Client: The target is an HPF/RaiA family ribosome-associated protein from unclassified Flavihumibacter: MTIEIHSPYQKVDEKFLLELEKEIMHLSNLNKNISRAEINFRIDDPASLENKICEIRLTIYSDNLFSRRVSSSFEEAAREVIGDLHSKVVNQALLKNELPDELTTSIEI

My starting nanobody, numbered sequentially along its chain, is: QVQLVESGGGLVQAGGSLRLSCAVSGRTLSIYSVGWFRQAPGKEREFVAGIIARSNIIYVADSAKGRFTISRDNAKNSVYLQMDSLKPEDTALYYCAARDKEYVPNYDDESNYDYWGQGTQVTVSS

Computed backbone of the complex, before any changes:
Amino acid sequence: MTIEIHSPYQKVDEKFLLELEKEIMHLSNLNKNISRAEINFRIDDPASLENKICEIRLTIYSDNLFSRRVSSSFEEAAREVIGDLHSKVVNQALLKNELPDELTTSIEI
Amino acid sequence: QVQLVESGGGLVQAGGSLRLSCAVSGRTLSIYSVGWFRQAPGKEREFVAGIIARSNIIYVADSAKGRFTISRDNAKNSVYLQMDSLKPEDTALYYCAARDKEYVPNYDDESNYDYWGQGTQVTVSS
């Protein structure tokens, strides 16, 4: 699986990106058809306190799942995107009658 | 001692493709993050694309997004830059560079790279 990061004008800590990779690989375990993740970090309105955007597009077979969030930090926006994509990945796996290996992983808090 | 050697540069028509290679010798490639940089005449050297050590994470500069792809072949100890849809603005001397630190704050900052190749010229005619 390939993870492509786009952050041309905004720096995100590489340590956080490696942690984000682990979260994306977990989504791949829930749905084995995920082949690619494209992550885009950008700043929207510079006058807004909440202007850090994270977009993630997952390529699943011949389709994709997409999520976008804005927050006061890129790390928080990414966490919100991962939470949204988790629901979407699970729902798609259930609709395709593909049972994920660990249905309870996200509720282990 | 690690050494980097770029190859695959040349002259190509606009809209064409080239594949650059960066051969790493002396050490195993997988322990390095590798970046491609380019410098056009009269301009500052700029980041093009990079790959993080021991990961599936790549970076691509906005100017190269959708056109350039970076990859790593650990068996050949090489990093590749596939350049498609080439434009005259892509004309530059292309360098590969390596860093052995797992974490850096700025992956596109050339000062974070410890080892550099000699460069390979890419010329795109209109």
């Amino acid at each position: 699986m390939t993870i492509e990061i786009h952050s041309p004008y905004q720096k995100v800590d590489e340590k956080f990106l490696l942690e984000l990779e682990k979260e994306i690989m977990h989504l791949s375990n829930l749905n084995k058809n995920i082949s690619r993740a494209e992550i885009n970090f950008r700043i929207d309105d510079p006058a807004s306190l909440e202007n850090k955007i994270c977009e993630i597009r997952l390529t699943i077979y011949s389709d994709n799942l997409f999520s976008r969030r804005v927050s006061s930090s890129f790390e928080e926006a990414a966490r919100e995107v991962i939470g949204d994509l988790h629901s979407k990945v699970v729902n798609q796996a259930l609709l395709k009658n593909e049972l994920p290996d660990e249905l309870t992983t996200s509720i282990e808090i | 001692q690690v050494q980097l050697v770029e190859s695959g540069g040349g002259l190509v028509q606009a809209g064409g493709s080239l594949r650059l290679s960066c051969a790493v010798s002396g050490r195993t490639l997988s322990i390095y993050s590798v970046g491609w940089f380019r410098q056009a005449p009269g301009k500052e050297r700029e980041f093009v694309a990079g790959i993080i050590a021991r990961s599936n994470i790549i970076y691509v500069a906005d100017s190269a997004k959708g056109r350039f792809t970076i990859s790593r072949d650990n068996a050949k100890n090489s990093v590749y830059l596939q350049m498609d849809s080439l434009k005259p603005e892509d004309t530059a001397l292309y360098y590969c560079a390596a860093r052995d630190k797992e974490y850096v704050p700025n992956y596109d900052d050339e000062s974070n790279y410890d080892y550099w190749g000699q460069g390979t010229q890419v010329t795109v005619s209109s």

Consultant: All structures and binding effects here are inferred by computation rather than observed.

Client: Would ordering Y59E/Y103E give me a better binder than I have now?

Consultant: No, a far worse one is predicted. In the starting binder, Y59 in CDR2 rests against target I5 and L17, and Y103 in CDR3 against target E14, K15 and L18. The candidate cannot be placed reliably, plausibly because it brings negative charges to hydrophobic surfaces beside an acidic residue. The starting design remains the baseline.

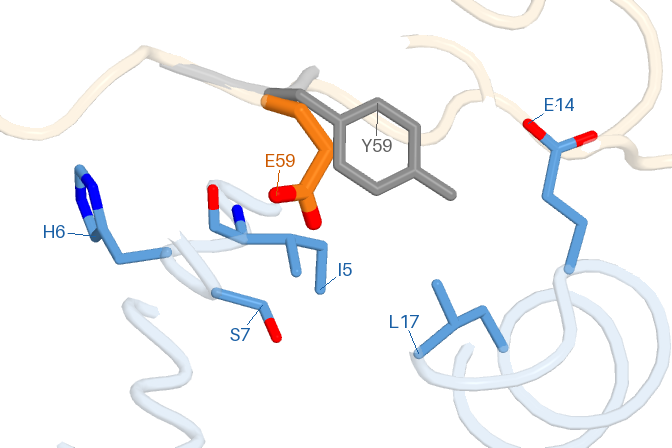
Y59E overlaid on the baseline pose, with the old side chain gray, the new one orange, and target I5, E14 and L17 blue. In every panel, a dashed line is a polar contact in that particular model; the text follows the consensus of the predictions, so the two can differ.

Client: Characterise the effect of N56L/D108N on binding to the target.

Consultant: Favourable: predicted binding improves, and this becomes the baseline. In CDR2, L56 keeps the asparagine's backbone hydrogen bonds to target I3 and E21, and trades a side-chain bond to E21 for packing against I3 and M25, which should suit leucine. Binder S55 now bonds to E21. In CDR3, D108N exchanges a salt bridge with target K11 for a hydrogen bond to the backbone of target P8. Either substitution could be responsible.

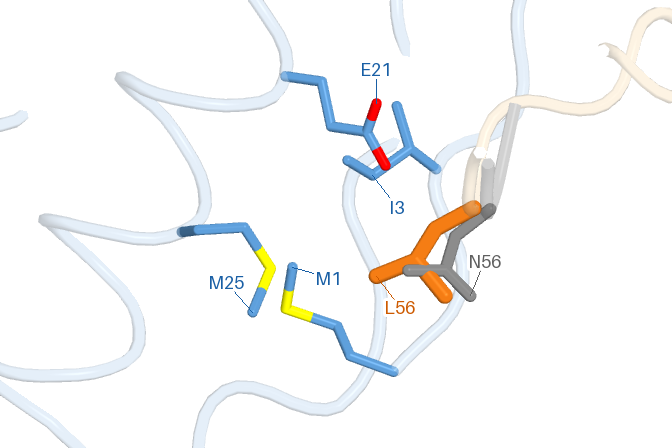
N56L beside target M1, I3, E21 and M25.

Client: What happens to affinity when I31V/P105D is introduced?

Consultant: Predicted affinity holds roughly steady, so the baseline stays. Binder position 31 has no lasting target contact either way. P105 only grazes target K11, while D105 sits near the like charge of target D13, and binder L56 loses its backbone bond to target I3. Neither apparent drawback shows in the outcome.

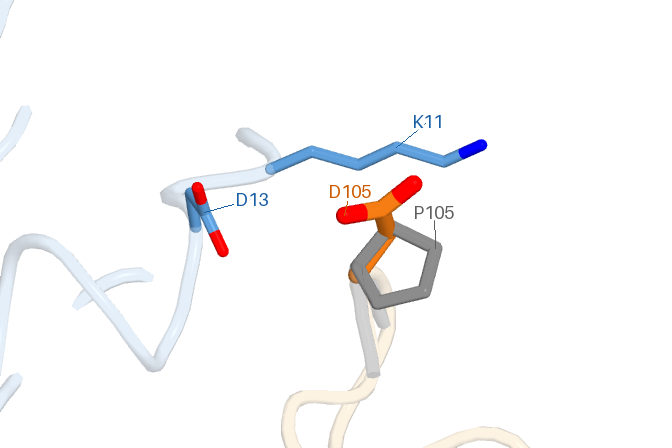
P105D beside target K11 and D13.

Client: Would ordering I57N/R99K/Y107V give me a better binder?

Consultant: No, it is predicted to be much worse, with no dependable binding geometry. In the baseline, I57 nestles among target I3, I5, L17, L18 and E21, R99 forms a salt bridge with target E14, and Y107 touches target P8. A polar asparagine in that largely hydrophobic patch is a likely problem, though it is not tested alone.

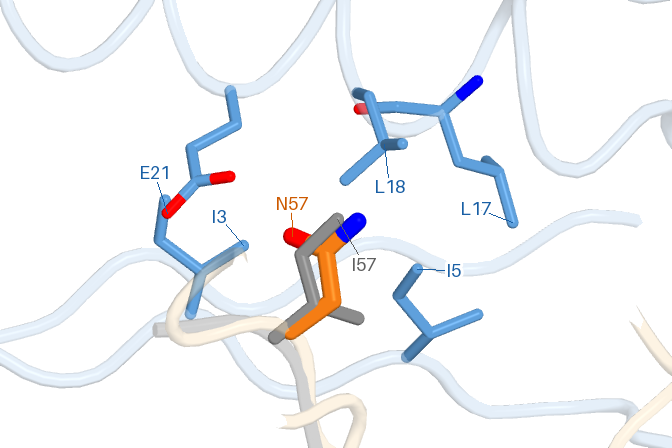
I57N overlaid on the baseline pose among target I3, I5, L17, L18 and E21.

Client: How would you characterise the effect of A53L/Y103L?

Consultant: Strongly favourable: modelled binding improves greatly, making this the baseline. Y103 has been touching only target K15, whereas L103 lies against both E14 and K15 and bonds to E14 through its backbone. Binder V104 gains backbone bonds to E14 too, although binder I57 loses contact with target I5. The smaller leucine may let CDR3 settle against the target helix. Position 53 makes no steady contact before or after, but could contribute indirectly.

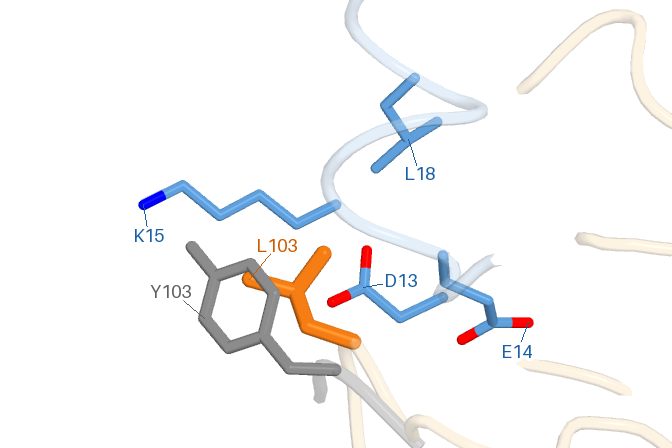
Y103L beside target D13, E14, K15 and L18.

Client: What happens to affinity with I52Q/I57V?

Consultant: Computed affinity falls sharply, and no convincing complex emerges. Baseline I52 leans on target E14, and I57 on target I3, L17, L18 and E21. Valine is one carbon shorter and may underfill that patch, but the glutamine could also be to blame.

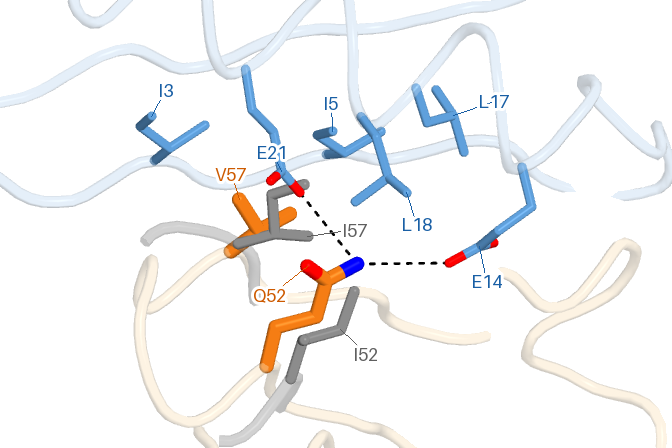
I57V and I52Q with target I3, E14, L17, L18 and E21.

Client: Would I get a better binder by ordering L56P/N108D?

Consultant: No, a worse one is expected. P56 retains the backbone bond to target I3 and touches E21, but loses leucine's contact with M25 and the backbone bond to E21, consistent with proline lacking an amide hydrogen. Binder N108 bonds to target Q10 in this baseline, while D108 finds no steady partner.

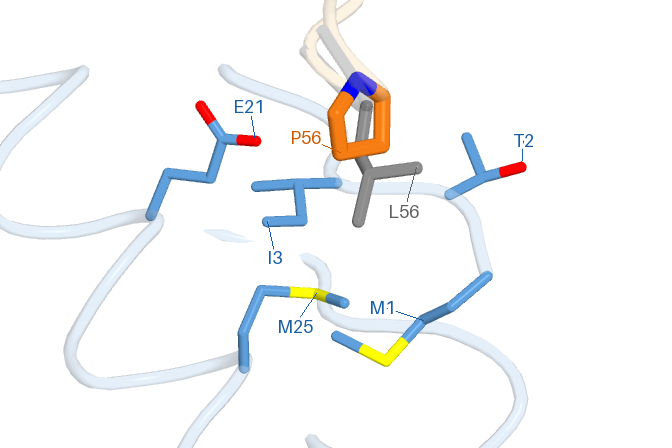
L56P beside target I3, E21 and M25.

Client: Characterise the effect of L56S/L103N on binding.

Consultant: Unfavourable: predicted binding suffers. S56 keeps its backbone bonds and adds a bond to the backbone of target M1, but no longer reaches M25. N103 still touches target K15 and bonds to E14, yet stops packing against E14. The extra hydrogen bond apparently cannot repay the lost nonpolar contact.

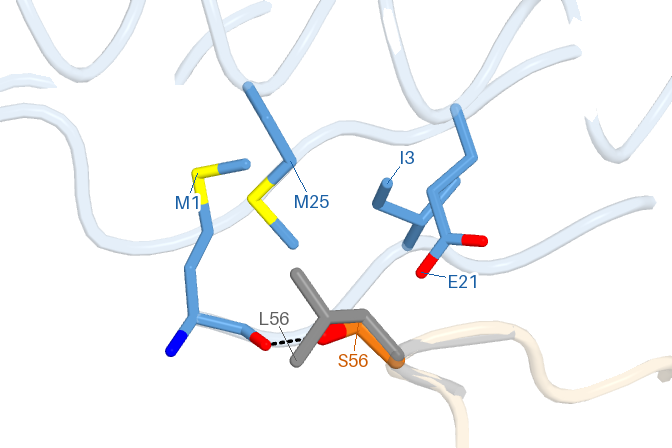
L56S beside target M1, I3, E21 and M25.

Client: What happens to affinity when I52R/P105D/S111A goes in?

Consultant: Predicted affinity rises, and all three enter the baseline. Where I52 simply touches target E14, R52 forms a salt bridge with it and reaches L18, as binder L103 now does too. Binder I57 gives up L18, and L103 its backbone bond to E14. D105, like the proline, only skims the target loop around V12 and D13, and position 111 has no steady contact. Arginine's charge and length are a plausible explanation, though no candidate isolates it.

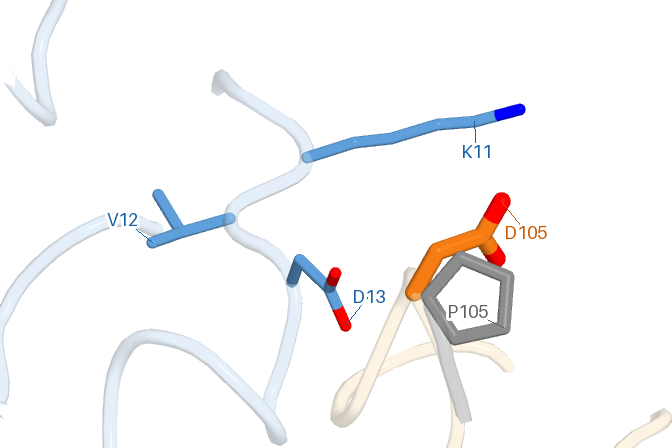
P105D beside target K11, V12 and D13.

Client: Would ordering L56V/Y107I improve on that?

Consultant: No, the prediction is far worse and gives no trustworthy pose. Baseline L56 contacts target I3 and M25, while Y107 lies against target S7 and bonds to its backbone. Valine has less reach, and isoleucine lacks tyrosine's ring and hydroxyl, so either could undermine the fit.

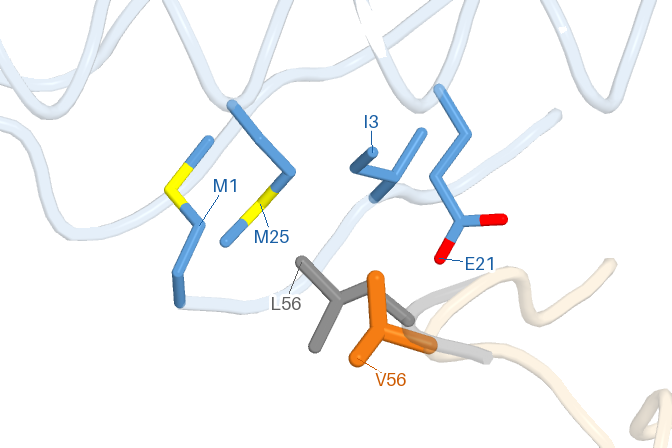
L56V with target M1, I3, E21 and M25.

Client: Characterise what R52K/I57V/I58L does to binding.

Consultant: Very unfavourable: modelled binding suffers badly, and the binder's placement becomes uncertain. These conservative substitutions alter R52, which pairs with target E14, I57, which meets target I3, L17 and E21, and I58, which rests on target E4 and bonds backbone to backbone with I3 and I5. Exact shape may matter along this target strand, and leucine favours strand geometry less than isoleucine does.

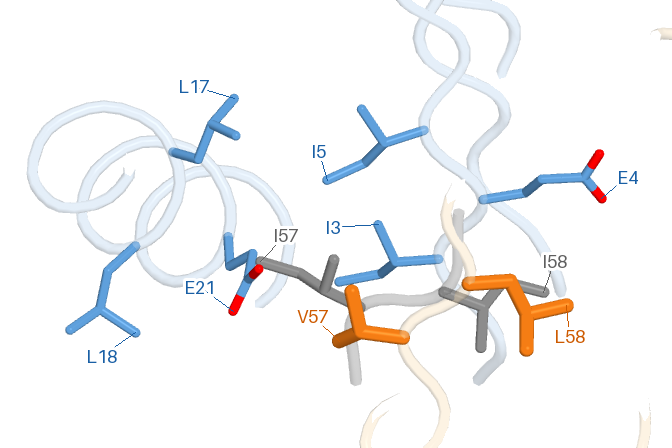
I57V and I58L with target I3, E4, I5, L17 and E21.

Client: What does E102N/D105T do to affinity?

Consultant: Predicted affinity falls steeply. Binder position 102 stays marginal, brushing target L18 instead of E14. T105, unlike the peripheral aspartate, hydrogen-bonds to target E14 and presses against it. Meanwhile binder R52 loses both its E14 salt bridge and its L18 contact, and I57 loses target L17. CDR3 gains contacts, but seemingly at the expense of more valuable ones in CDR2.

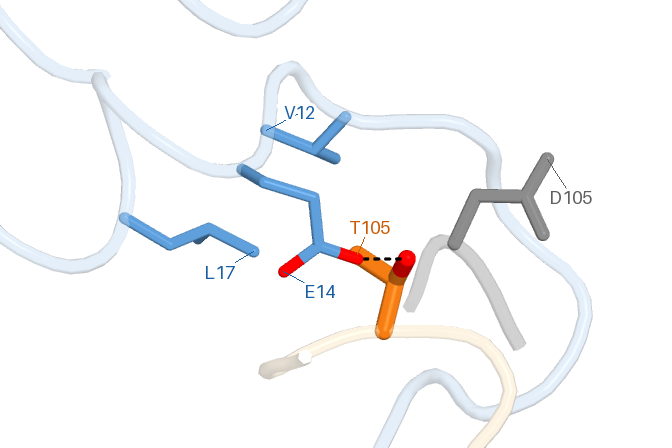
D105T near target V12, E14 and L17, with the baseline overlaid on the candidate's pose.

Client: Would ordering I57K/I58K give me a better binder?

Consultant: No, a much poorer one is predicted, without a settled pose. K57 would put a charge where isoleucine meets target I3 and L17, and K58 could disturb the pairing with the target strand. The nearby target acids E4 and E21 apparently do not compensate.

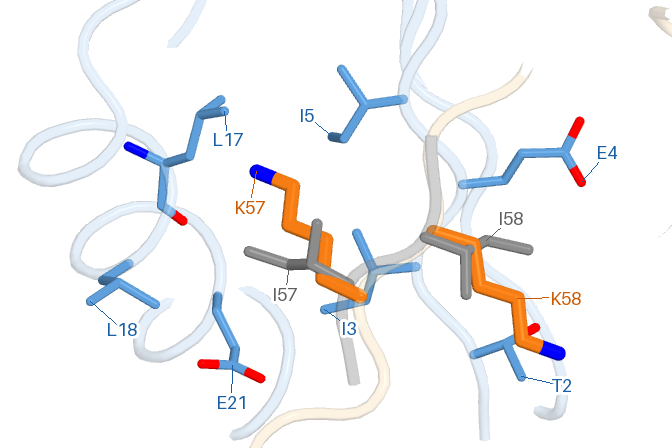
I57K and I58K overlaid on the baseline pose near target I3, E4, I5, L17 and E21.

Client: Characterise the effect of Y59F/V104R/Y107N.

Consultant: Markedly unfavourable: computed binding is far weaker. F59 keeps target I5 and picks up P8, but loses L17 and the tyrosine's hydrogen bond to E14. R104 retains only the backbone-to-backbone part of valine's hold on target E14, and N107 lets go of target S7. The damage may be shared among all three.

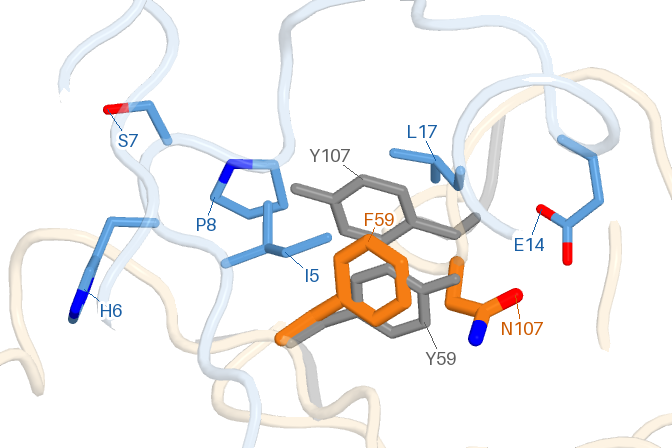
Y59F and Y107N with target I5, S7, P8, E14 and L17.

Client: What happens to affinity with R52Y/Y107D/N108T?

Consultant: It is predicted to drop heavily, and no reliable complex is found. Tyrosine cannot reproduce R52's salt bridge to target E14. The other substitutions replace Y107 and N108, which bond to the target backbone at S7 and P8, so two separate anchors may be weakened together.

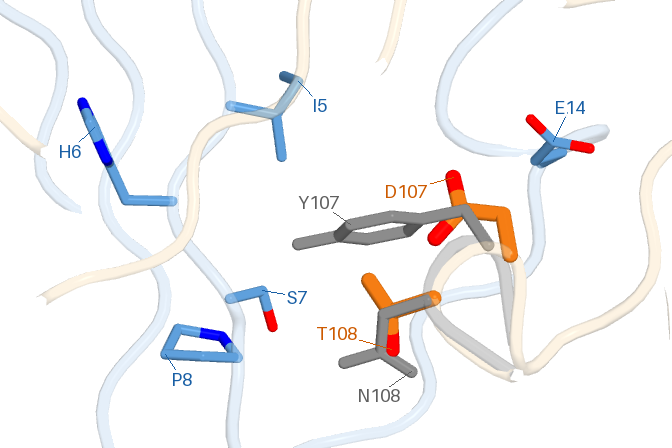
Y107D and N108T overlaid on the baseline pose near target H6, S7 and P8.

Client: Would ordering L53A/L103Y give me a better binder than I have now?

Consultant: No, restoring these starting residues is predicted to be far worse. L103 spans target E14, K15 and L18, whereas Y103 touches only E14. Binder Y59 also loses its bond to E14, and framework V60 and D62 lose packing against target H6 and P8. Position 53 again has no steady contact. This supports the leucine pair without separating their contributions.

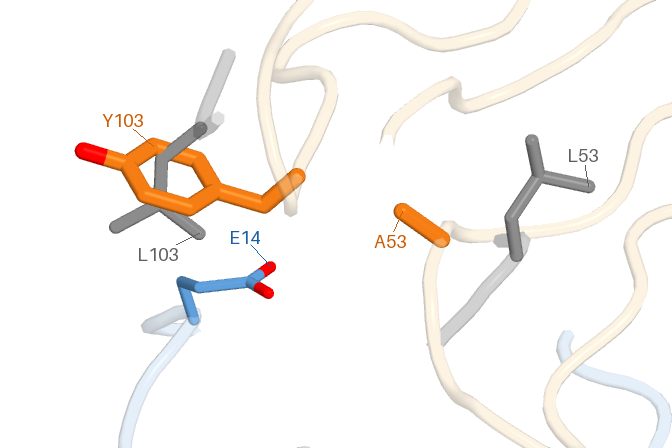
L103Y and L53A with target E14, the baseline overlaid on the candidate's pose.

Client: Which design comes out best overall?

Consultant: The one carrying I52R/A53L/N56L/Y103L/P105D/D108N/S111A, predicted to bind far better than the start through a confidently modelled interface: QVQLVESGGGLVQAGGSLRLSCAVSGRTLSIYSVGWFRQAPGKEREFVAGIRLRSLIIYVADSAKGRFTISRDNAKNSVYLQMDSLKPEDTALYYCAARDKELVDNYNDEANYDYWGQGTQVTVSS

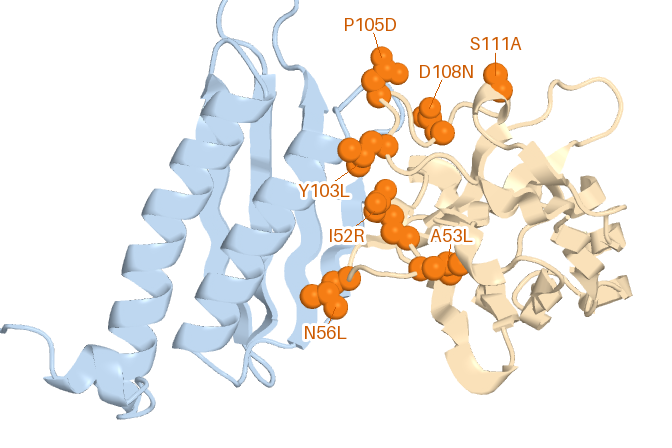
The final complex, with the target pale blue, the binder pale orange and side chains that differ from the start as orange spheres.

Client: What does this target want from a binder?

Consultant: The predictions favour backbone pairing between binder positions 56, 58 and 60 and the target strand at I3 and I5, supported by hydrophobic side chains. That means leucine at 56 to reach target M25, isoleucines at 57 and 58, and tyrosine at 59 against target I5 and L17.

On the helix, they favour surrounding target E14 with arginines at 52 and 99, the Y59 hydroxyl and the V104 backbone, with leucine at 103, accompanied by L53, covering target E14, K15 and L18. Tyrosine at 107 and asparagine at 108 supply hydrogen bonds to the target loop at S7 and P8.

They argue against shorter or polar residues at 56 and 57, charges at 57 through 59, replacing Y107, and CDR3 contacts that displace R52 from target E14. Because every candidate combines substitutions, these preferences for individual positions remain inferences.